# Supplementary Note: Substitutions in a nanobody against an endonuclease/exonuclease/phosphatase domain protein

The target was an endonuclease/exonuclease/phosphatase domain-containing protein from *Labedella*, and the binder was a 114-residue nanobody. Every structure and every outcome below was computed, not measured, so experiments might show something different.

Target sequence: MRILSYNLWHHRAASELRGLAELHDADVVCVQEAHADDLPRRLGDFELAATTSTGLLGLGVYVRPDRFAVTFHRAFRLKPGLHDLFLLRDTERLLAVRLVDRRTGERATVASFHAAPLTATNVLRRHQISAAHMLLAEVADGDPVVMIGDFNYPLFRSRLERVAALDGFSVTFSDEPTYRHTASLATHFDFLTSRGMRIDAVRTLPAGASDHRPILLDAAMASVVAEDADRRVRTV

Starting nanobody sequence: QVQLVESGGGLVQVGGSLRLSCVVSGSVEDILLIGWYRQAPGKRREMVADIEIFGKANYAGSVKGRFTISRDNAKKTSYLQMNNVKPEDTGVYYCRLVDEFEYWGQGTQVTVSS

This is the structural model for those sequences.
Amino acid sequence: MRILSYNLWHHRAASELRGLAELHDADVVCVQEAHADDLPRRLGDFELAATTSTGLLGLGVYVRPDRFAVTFHRAFRLKPGLHDLFLLRDTERLLAVRLVDRRTGERATVASFHAAPLTATNVLRRHQISAAHMLLAEVADGDPVVMIGDFNYPLFRSRLERVAALDGFSVTFSDEPTYRHTASLATHFDFLTSRGMRIDAVRTLPAGASDHRPILLDAAMASVVAEDADRRVRTV
Amino acid sequence: QVQLVESGGGLVQVGGSLRLSCVVSGSVEDILLIGWYRQAPGKRREMVADIEIFGKANYAGSVKGRFTISRDNAKKTSYLQMNNVKPEDTGVYYCRLVDEFEYWGQGTQVTVSS
């Protein structure tokens, strides 16, 4: 399964989504900082499986409908920072989609995630991430799960990894920084957490119109590899 | 302990300029964000400007184009350059630092007179 994640920077990079998804042969597209009402229902062979409520910092998930059935989707509010209460009001920071592969019956939960920005503390962001992991564990009901998006967590990653491990999740970073400053300093804001999946690669794609770079995840479902290995081994 | 000390407040005439400084002392390894908030009499504290560890600056709409935030990581200091000040800029200006936790300064008074 190949997942593209892209923080669109207030929807500015939205026109790039189709081209990136086609060029990189994505199966799922997760977006952050979308204008939820302006997300098209179709991106070529992809359909919009879910979006958050109307807003300027929306989340979205696109899937290939010929490969995946969508059996569940839900947006979740997470604990707001003080500025979220005064400035934005949109606290839907997690969008979960449950998928079933139409050929194999394999199940996975994929989530688009956008943590509180750097105006919030790392303690708050870790609380949001852990709460998101607990919600996803419940939605997934033992199935493989991946949460991908903008974690806004540039430093102190060992504390994040420990919290994720207590939640039963692993943290995986892409090969190159995903956020660029005008001063040529760069970091990872965009990455993933997962449970019950084998992560084969995470690549940072070239910069576009966003202040974030897209990331591309190659993943295989660990439990399915053991049960139906002759057809799916070639994908892992 | 982490301490924030604001300076540079005072009286300024409408259309004038003022520069605020926030000096960070104590054991701070990395400053994820440092910024300025203000509180006018009878109003809630509001964001004015902040600057992230990698240099991205953000401004409230009411000050964009007039105020400039900067940070000097070597001196552990943030500056707020206030140009073309207006009466509505009057208030107590607080420095805020974010890392694992958040920290606040005690504030510096800015008064804009005509």

Binder residues are numbered sequentially along the chain, not by an antibody scheme. In the starting model, all three CDRs met the target. In CDR1, Asp30 and Leu32 lay against target Leu155, and Leu33 against Leu118 and Thr119. In CDR2, Glu52 rested on Leu118, Phe54 sat among Pro154, His181, Leu185 and Thr187, and Lys56 formed a salt bridge with Asp211. In CDR3, Arg96 hydrogen-bonded to the backbone of Thr119, Val98 packed on Thr121, Asp99 paired backbone to backbone with Asn122, and Glu100 formed salt bridges with Arg126 and Arg159. Below, "the working design" means the best design so far, which at first was this one.

## 1. Arg96→Leu

This design replaced Arg96 in CDR3 with leucine, and predicted affinity fell. Arg96 had made a side-chain hydrogen bond to the backbone of target Thr119. The model did not place Leu96 reliably, so no new contacts can be given. Leucine cannot form hydrogen bonds through its side chain, which probably accounts for the loss. The working design was unchanged.

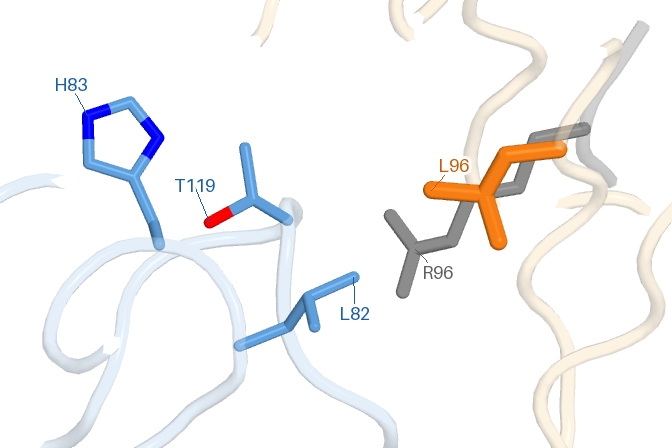
Close-up of Arg96→Leu, with the old side chain in gray, the new one in orange, and target residues Leu82, His83 and Thr119 in blue. In every panel, a dashed line is a polar contact in that particular model; only those that persist from model to model count as bonds in the text.

## 2. Val98→Leu

Here Val98, also in CDR3, became leucine. Predicted affinity fell, and the substitution was not kept. Val98 had packed on target Thr121, while the position of Leu98 could not be modelled with confidence. Both side chains are apolar, so size is the likelier issue: the longer leucine may have fitted poorly.

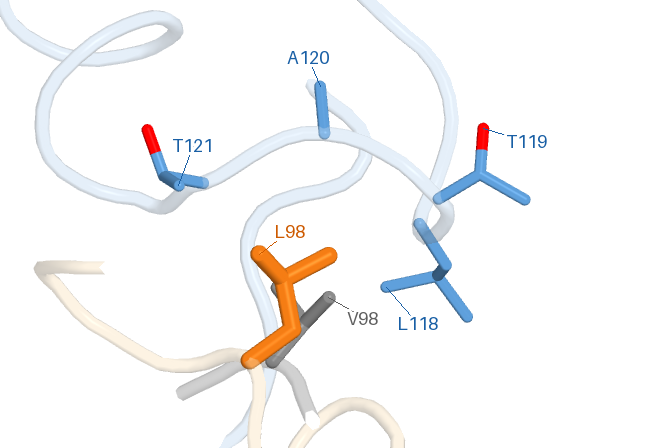
Close-up of Val98→Leu beside target residues Leu118, Thr119, Ala120 and Thr121.

## 3. Asp50→Ser

Asp50, in CDR2, was exchanged for serine, and the design dropped in predicted affinity. Asp50 had made only marginal contact with target Thr119, and no dependable placement emerged for Ser50. The substitution removed a negative charge, but so slight a contact does not explain the result. The working design stood.

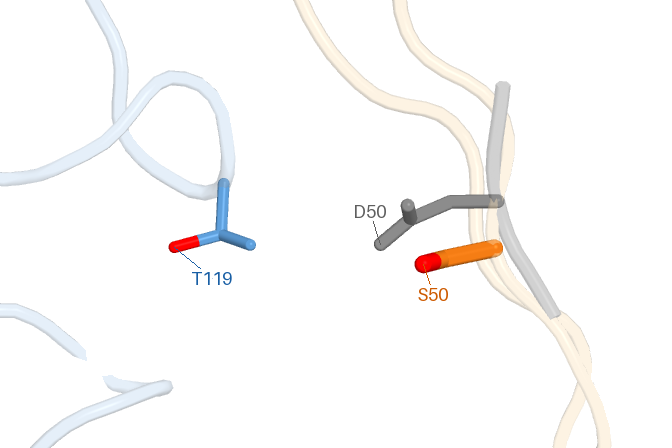
Close-up of Asp50→Ser beside target residue Thr119.

## 4. Phe54→Gln with Arg96→Ser

Two substitutions were combined, Phe54→Gln in CDR2 and Arg96→Ser in CDR3. The pair lowered predicted affinity and was set aside. Phe54 had packed on target Pro154, His181, Leu185 and Thr187, and Arg96 had bonded to the Thr119 backbone. Neither replacement was confidently positioned. Glutamine is polar where phenylalanine was apolar, and serine is much shorter than arginine; either change could have contributed, and this design cannot separate them.

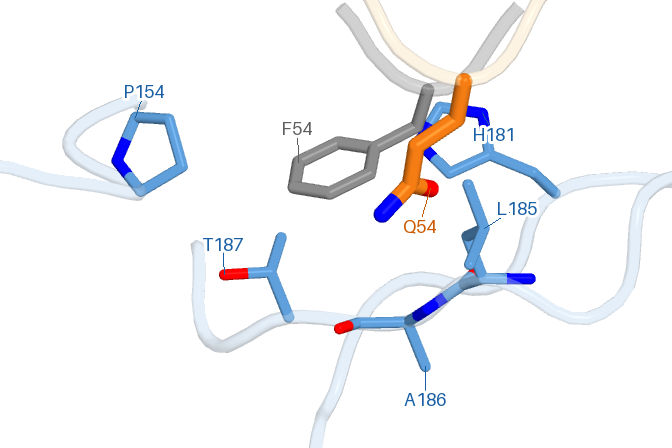
Close-up of Phe54→Gln, laid onto the earlier design's pose, with target residues Pro154, His181, Leu185, Ala186 and Thr187.

## 5. Glu52→Asp with Phe101→Asp

This design joined Glu52→Asp in CDR2 to Phe101→Asp in CDR3. Predicted affinity was essentially unchanged, and the working design was retained. Asp52 still packed on target Leu118, as Glu52 had. Residue 101 touched Thr121 and Val123 only lightly, both before and after. Phe54 also gained contact with Leu118. The preserved contacts were consistent with the flat result, though opposing effects of the two substitutions could not be excluded.

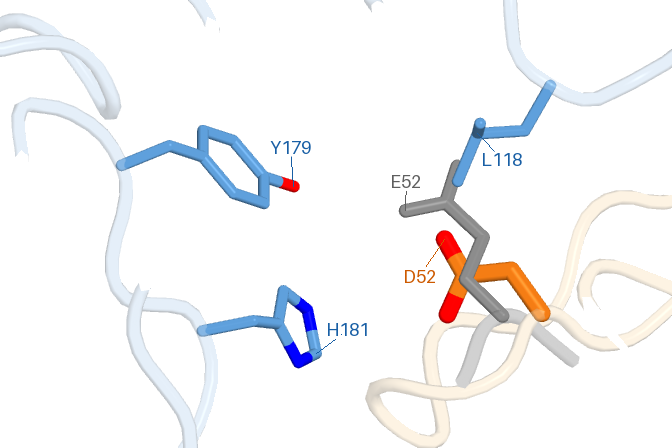
Close-up of Glu52→Asp beside target residues Leu118, Tyr179 and His181.

## 6. Phe54→Leu

Phe54 in CDR2 was replaced by leucine alone, and predicted affinity declined. The phenylalanine had packed on target Pro154, His181, Leu185 and Thr187; the leucine had no trustworthy modelled position. Leucine is apolar too, but it is smaller and lacks the aromatic ring, so it probably covered less of this surface. The working design carried on as before.

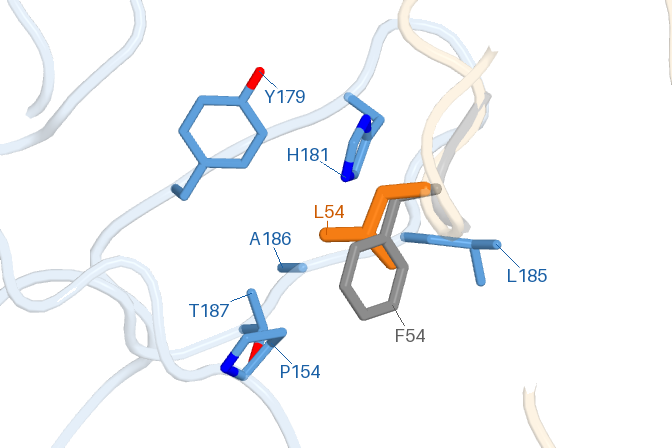
Close-up of Phe54→Leu, laid onto the earlier design's pose, with target residues Pro154, Tyr179, His181, Leu185, Ala186 and Thr187.

## 7. Phe54→Tyr with Asp99→Met

Phe54→Tyr in CDR2 was paired with Asp99→Met in CDR3. Together they reduced predicted affinity, and neither was adopted. Phe54 had its four packing partners on the target, and Asp99 its backbone-to-backbone hydrogen bond with Asn122. The model was unsure where either new residue lay. Tyrosine adds a polar hydroxyl to the ring, and methionine trades a charged side chain for a long apolar one; the fall cannot be assigned to either.

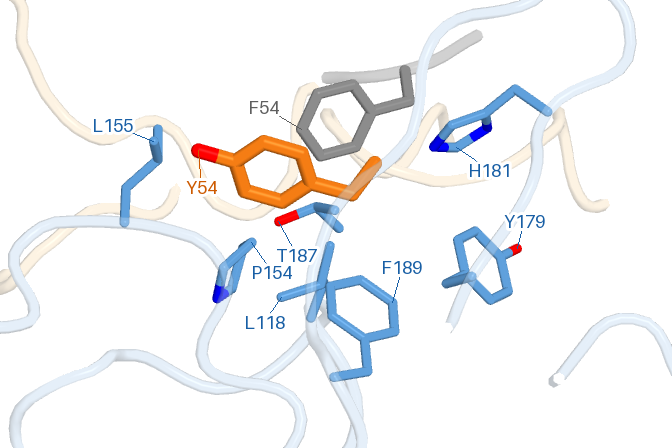
Close-up of Phe54→Tyr, laid onto the earlier design's pose, with target residues Leu118, Pro154, Leu155, Tyr179, His181, Thr187 and Phe189.

## 8. Arg96→Gln

Arg96 in CDR3 was changed to glutamine. Again predicted affinity fell, leaving the working design as it was. The arginine had hydrogen-bonded to the backbone of target Thr119, and Gln96 received no confident placement. Glutamine can form hydrogen bonds, so that ability alone was apparently not enough; its shorter, uncharged side chain may have been the handicap.

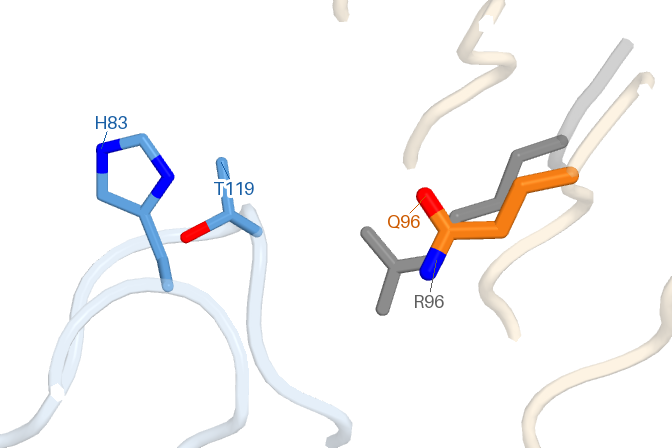
Close-up of Arg96→Gln beside target residues His83 and Thr119.

## 9. Phe54→Leu with Phe101→Glu

Phe54→Leu in CDR2 was combined with Phe101→Glu in CDR3. The outcome was about level with the working design, which was kept. Leu54 packed on target Tyr179, Leu185 and Thr187, whereas Phe54 had packed on Pro154, His181, Leu185 and Thr187. Residue 101 kept its faint contact with Thr121 and Val123. Leucine alone had scored lower, so Phe101→Glu may have offset its cost, but the contacts do not show how.

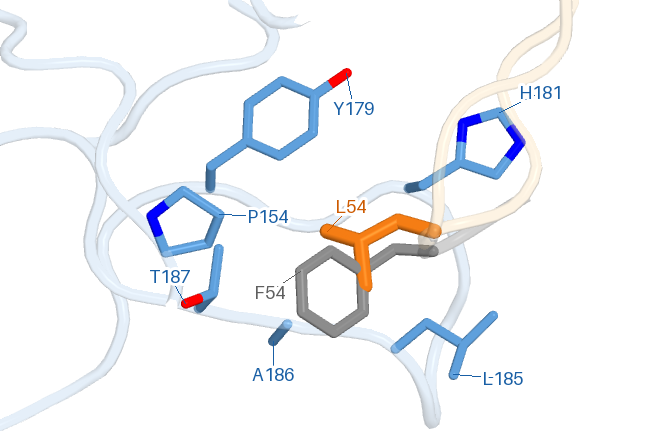
Close-up of Phe54→Leu beside target residues Pro154, Tyr179, His181, Leu185, Ala186 and Thr187.

## 10. Leu32→Phe

In CDR1, Leu32 became phenylalanine, and predicted affinity went down. Leu32 had packed on target Leu155, but Phe32 could not be located with confidence. Since both residues are apolar, the bulk of the aromatic ring is the more plausible problem. The working design stayed in place.

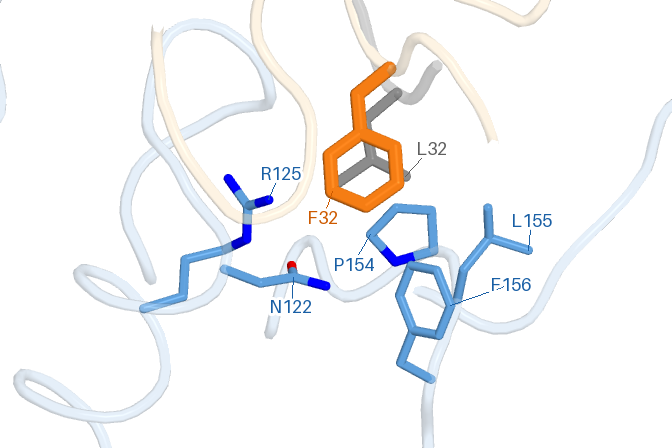
Close-up of Leu32→Phe beside target residues Asn122, Arg125, Pro154, Leu155 and Phe156.

## 11. Asp99→Ser

Asp99 in CDR3 was replaced by serine. Predicted affinity rose, and this became the working design. The backbone-to-backbone hydrogen bond with target Asn122 survived, as it could, since it does not involve the side chain. Elsewhere, Tyr37 gained packing on Phe86, Met47 on His83 and Arg96 on Leu82, while Leu33 lost its contact with Leu118. These gains fit the improvement, but the contacts do not show why serine brought them about.

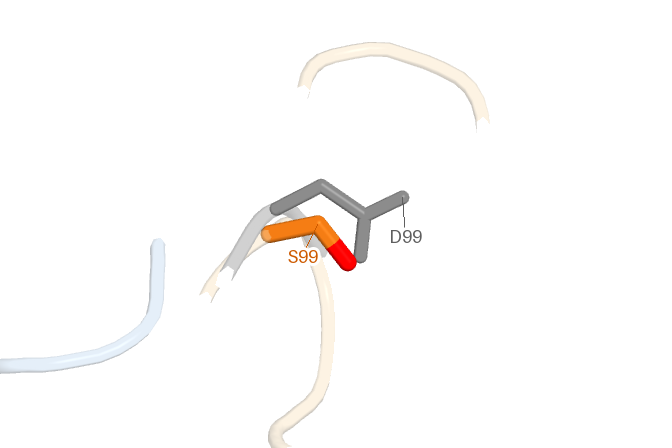
Close-up of Asp99→Ser, where no target residue is close enough to be drawn.

## 12. Glu52→Thr with Lys56→Glu

Two CDR2 substitutions, Glu52→Thr and Lys56→Glu, were added to the Asp99→Ser design. Predicted affinity rose again, and both were carried forward. Thr52 still packed on target Leu118. Lys56 gave up its salt bridge with Asp211; Glu56 instead hydrogen-bonded to Tyr179 and packed on Tyr179 and His181. Phe54 gained Leu118 but lost Pro154, and Tyr37 lost its packing on His83. The new polar contact with Tyr179 may have helped, but the benefit belongs to the pair as tested.

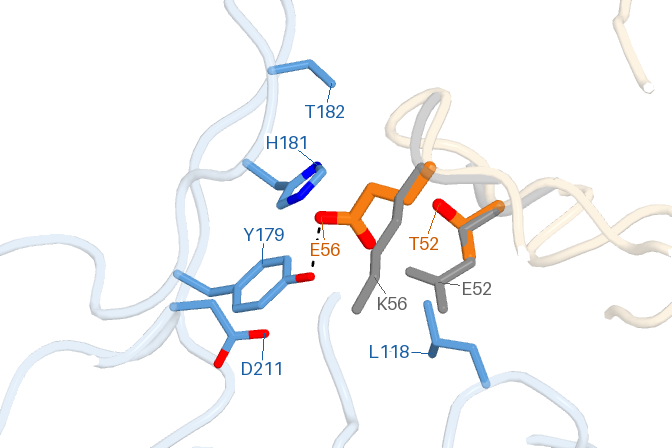
Close-up of Lys56→Glu and Glu52→Thr beside target residues Leu118, Tyr179, His181, Thr182 and Asp211.

## 13. Phe101→Ile

With those substitutions in place, Phe101 in CDR3 became isoleucine. Predicted affinity improved, and the result was the new working design. Phe101 had packed on target Val123; Ile101 made only light contact with Thr121 and Val123. Meanwhile, neighboring Glu100 gained a backbone-to-backbone hydrogen bond with Val123. The smaller side chain may have let the loop settle closer to the target.

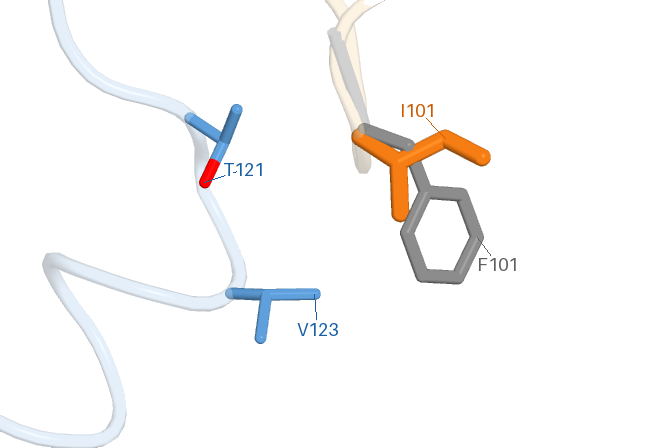
Close-up of Phe101→Ile beside target residues Thr121 and Val123.

## 14. Ile53→Asp

Ile53 in CDR2 was changed to aspartate, and predicted affinity fell sharply. Ile53 had packed on target Leu185, while Asp53 had no confident position. A negative charge is a poor substitute for an apolar side chain against leucine, which probably explains the loss. The working design was not altered.

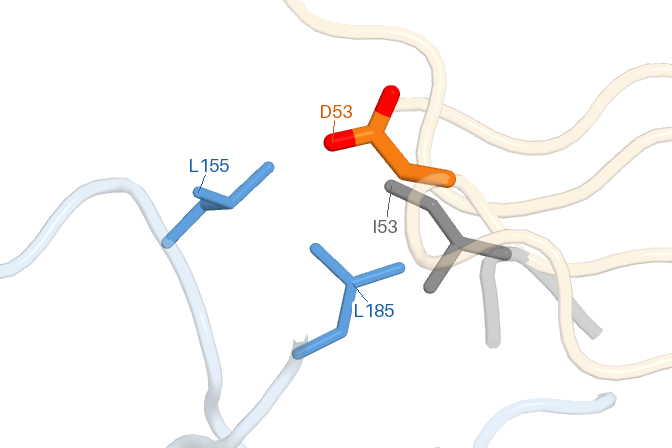
Close-up of Ile53→Asp beside target residues Leu155 and Leu185.

## 15. Phe54→Leu

Phe54→Leu was tested on the improved working design, and predicted affinity fell steeply. Phe54 now packed on target Leu118, Pro154, Tyr179, His181, Leu185, Thr187 and Phe189. With leucine, the modelled binder took up a different pose, in which Leu54 packed on Thr71. The smaller, non-aromatic side chain probably could not sustain so broad a contact. The substitution was rejected.

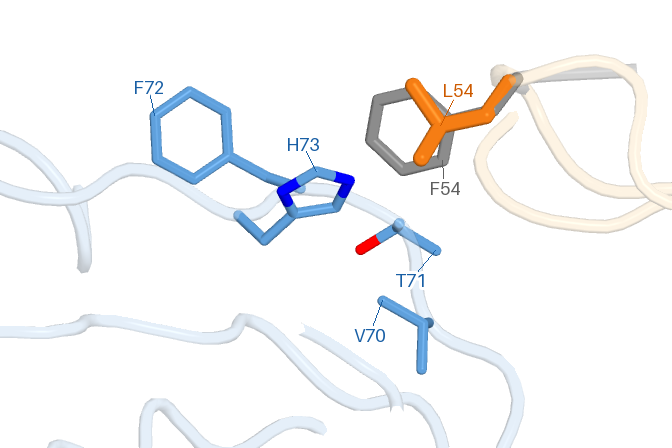
Close-up of Phe54→Leu, with the earlier binder laid onto the variant's pose, and target residues Val70, Thr71, Phe72 and His73.

## The best design

The best design was the one reached with Phe101→Ile. It combined Glu52→Thr, Lys56→Glu, Asp99→Ser and Phe101→Ile, and its predicted affinity was far above that of the start.

Final nanobody sequence: QVQLVESGGGLVQVGGSLRLSCVVSGSVEDILLIGWYRQAPGKRREMVADITIFGEANYAGSVKGRFTISRDNAKKTSYLQMNNVKPEDTGVYYCRLVSEIEYWGQGTQVTVSS

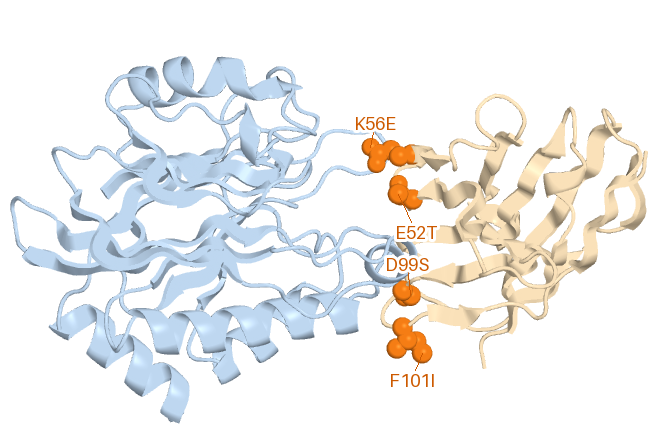
The whole final complex, with the target in pale blue, the binder in pale orange, and the side chains that differ from the start as orange spheres.

## What this target wants from a binder

The predictions favored an apolar CDR2 tip. Phenylalanine at 54 was the anchor, spanning Leu118, Pro154, Tyr179, His181, Leu185, Thr187 and Phe189 on the target. Leucine there cost affinity in both single tests and held level only alongside Phe101→Glu; glutamine and tyrosine were tried only in losing pairs. Position 53 called for an apolar residue against Leu185, and aspartate was to be avoided.

In CDR3, the predictions favored arginine at 96 to reach the Thr119 backbone. Leucine and glutamine both fell short, as did serine in a pair. Valine suited position 98 better than leucine, and serine suited 99 better than aspartate. At 101, isoleucine beat phenylalanine, while acidic residues were seen only in level pairs. Glu100, which faced Arg126 and Arg159, was never varied, so its importance is inferred from its contacts alone.

In CDR1, leucine at 32 was preferred to the bulkier phenylalanine against Leu155. Asp50 was better kept than changed to serine, for reasons the contacts left open. Threonine at 52 and glutamate at 56 were favored together, with their separate shares unknown.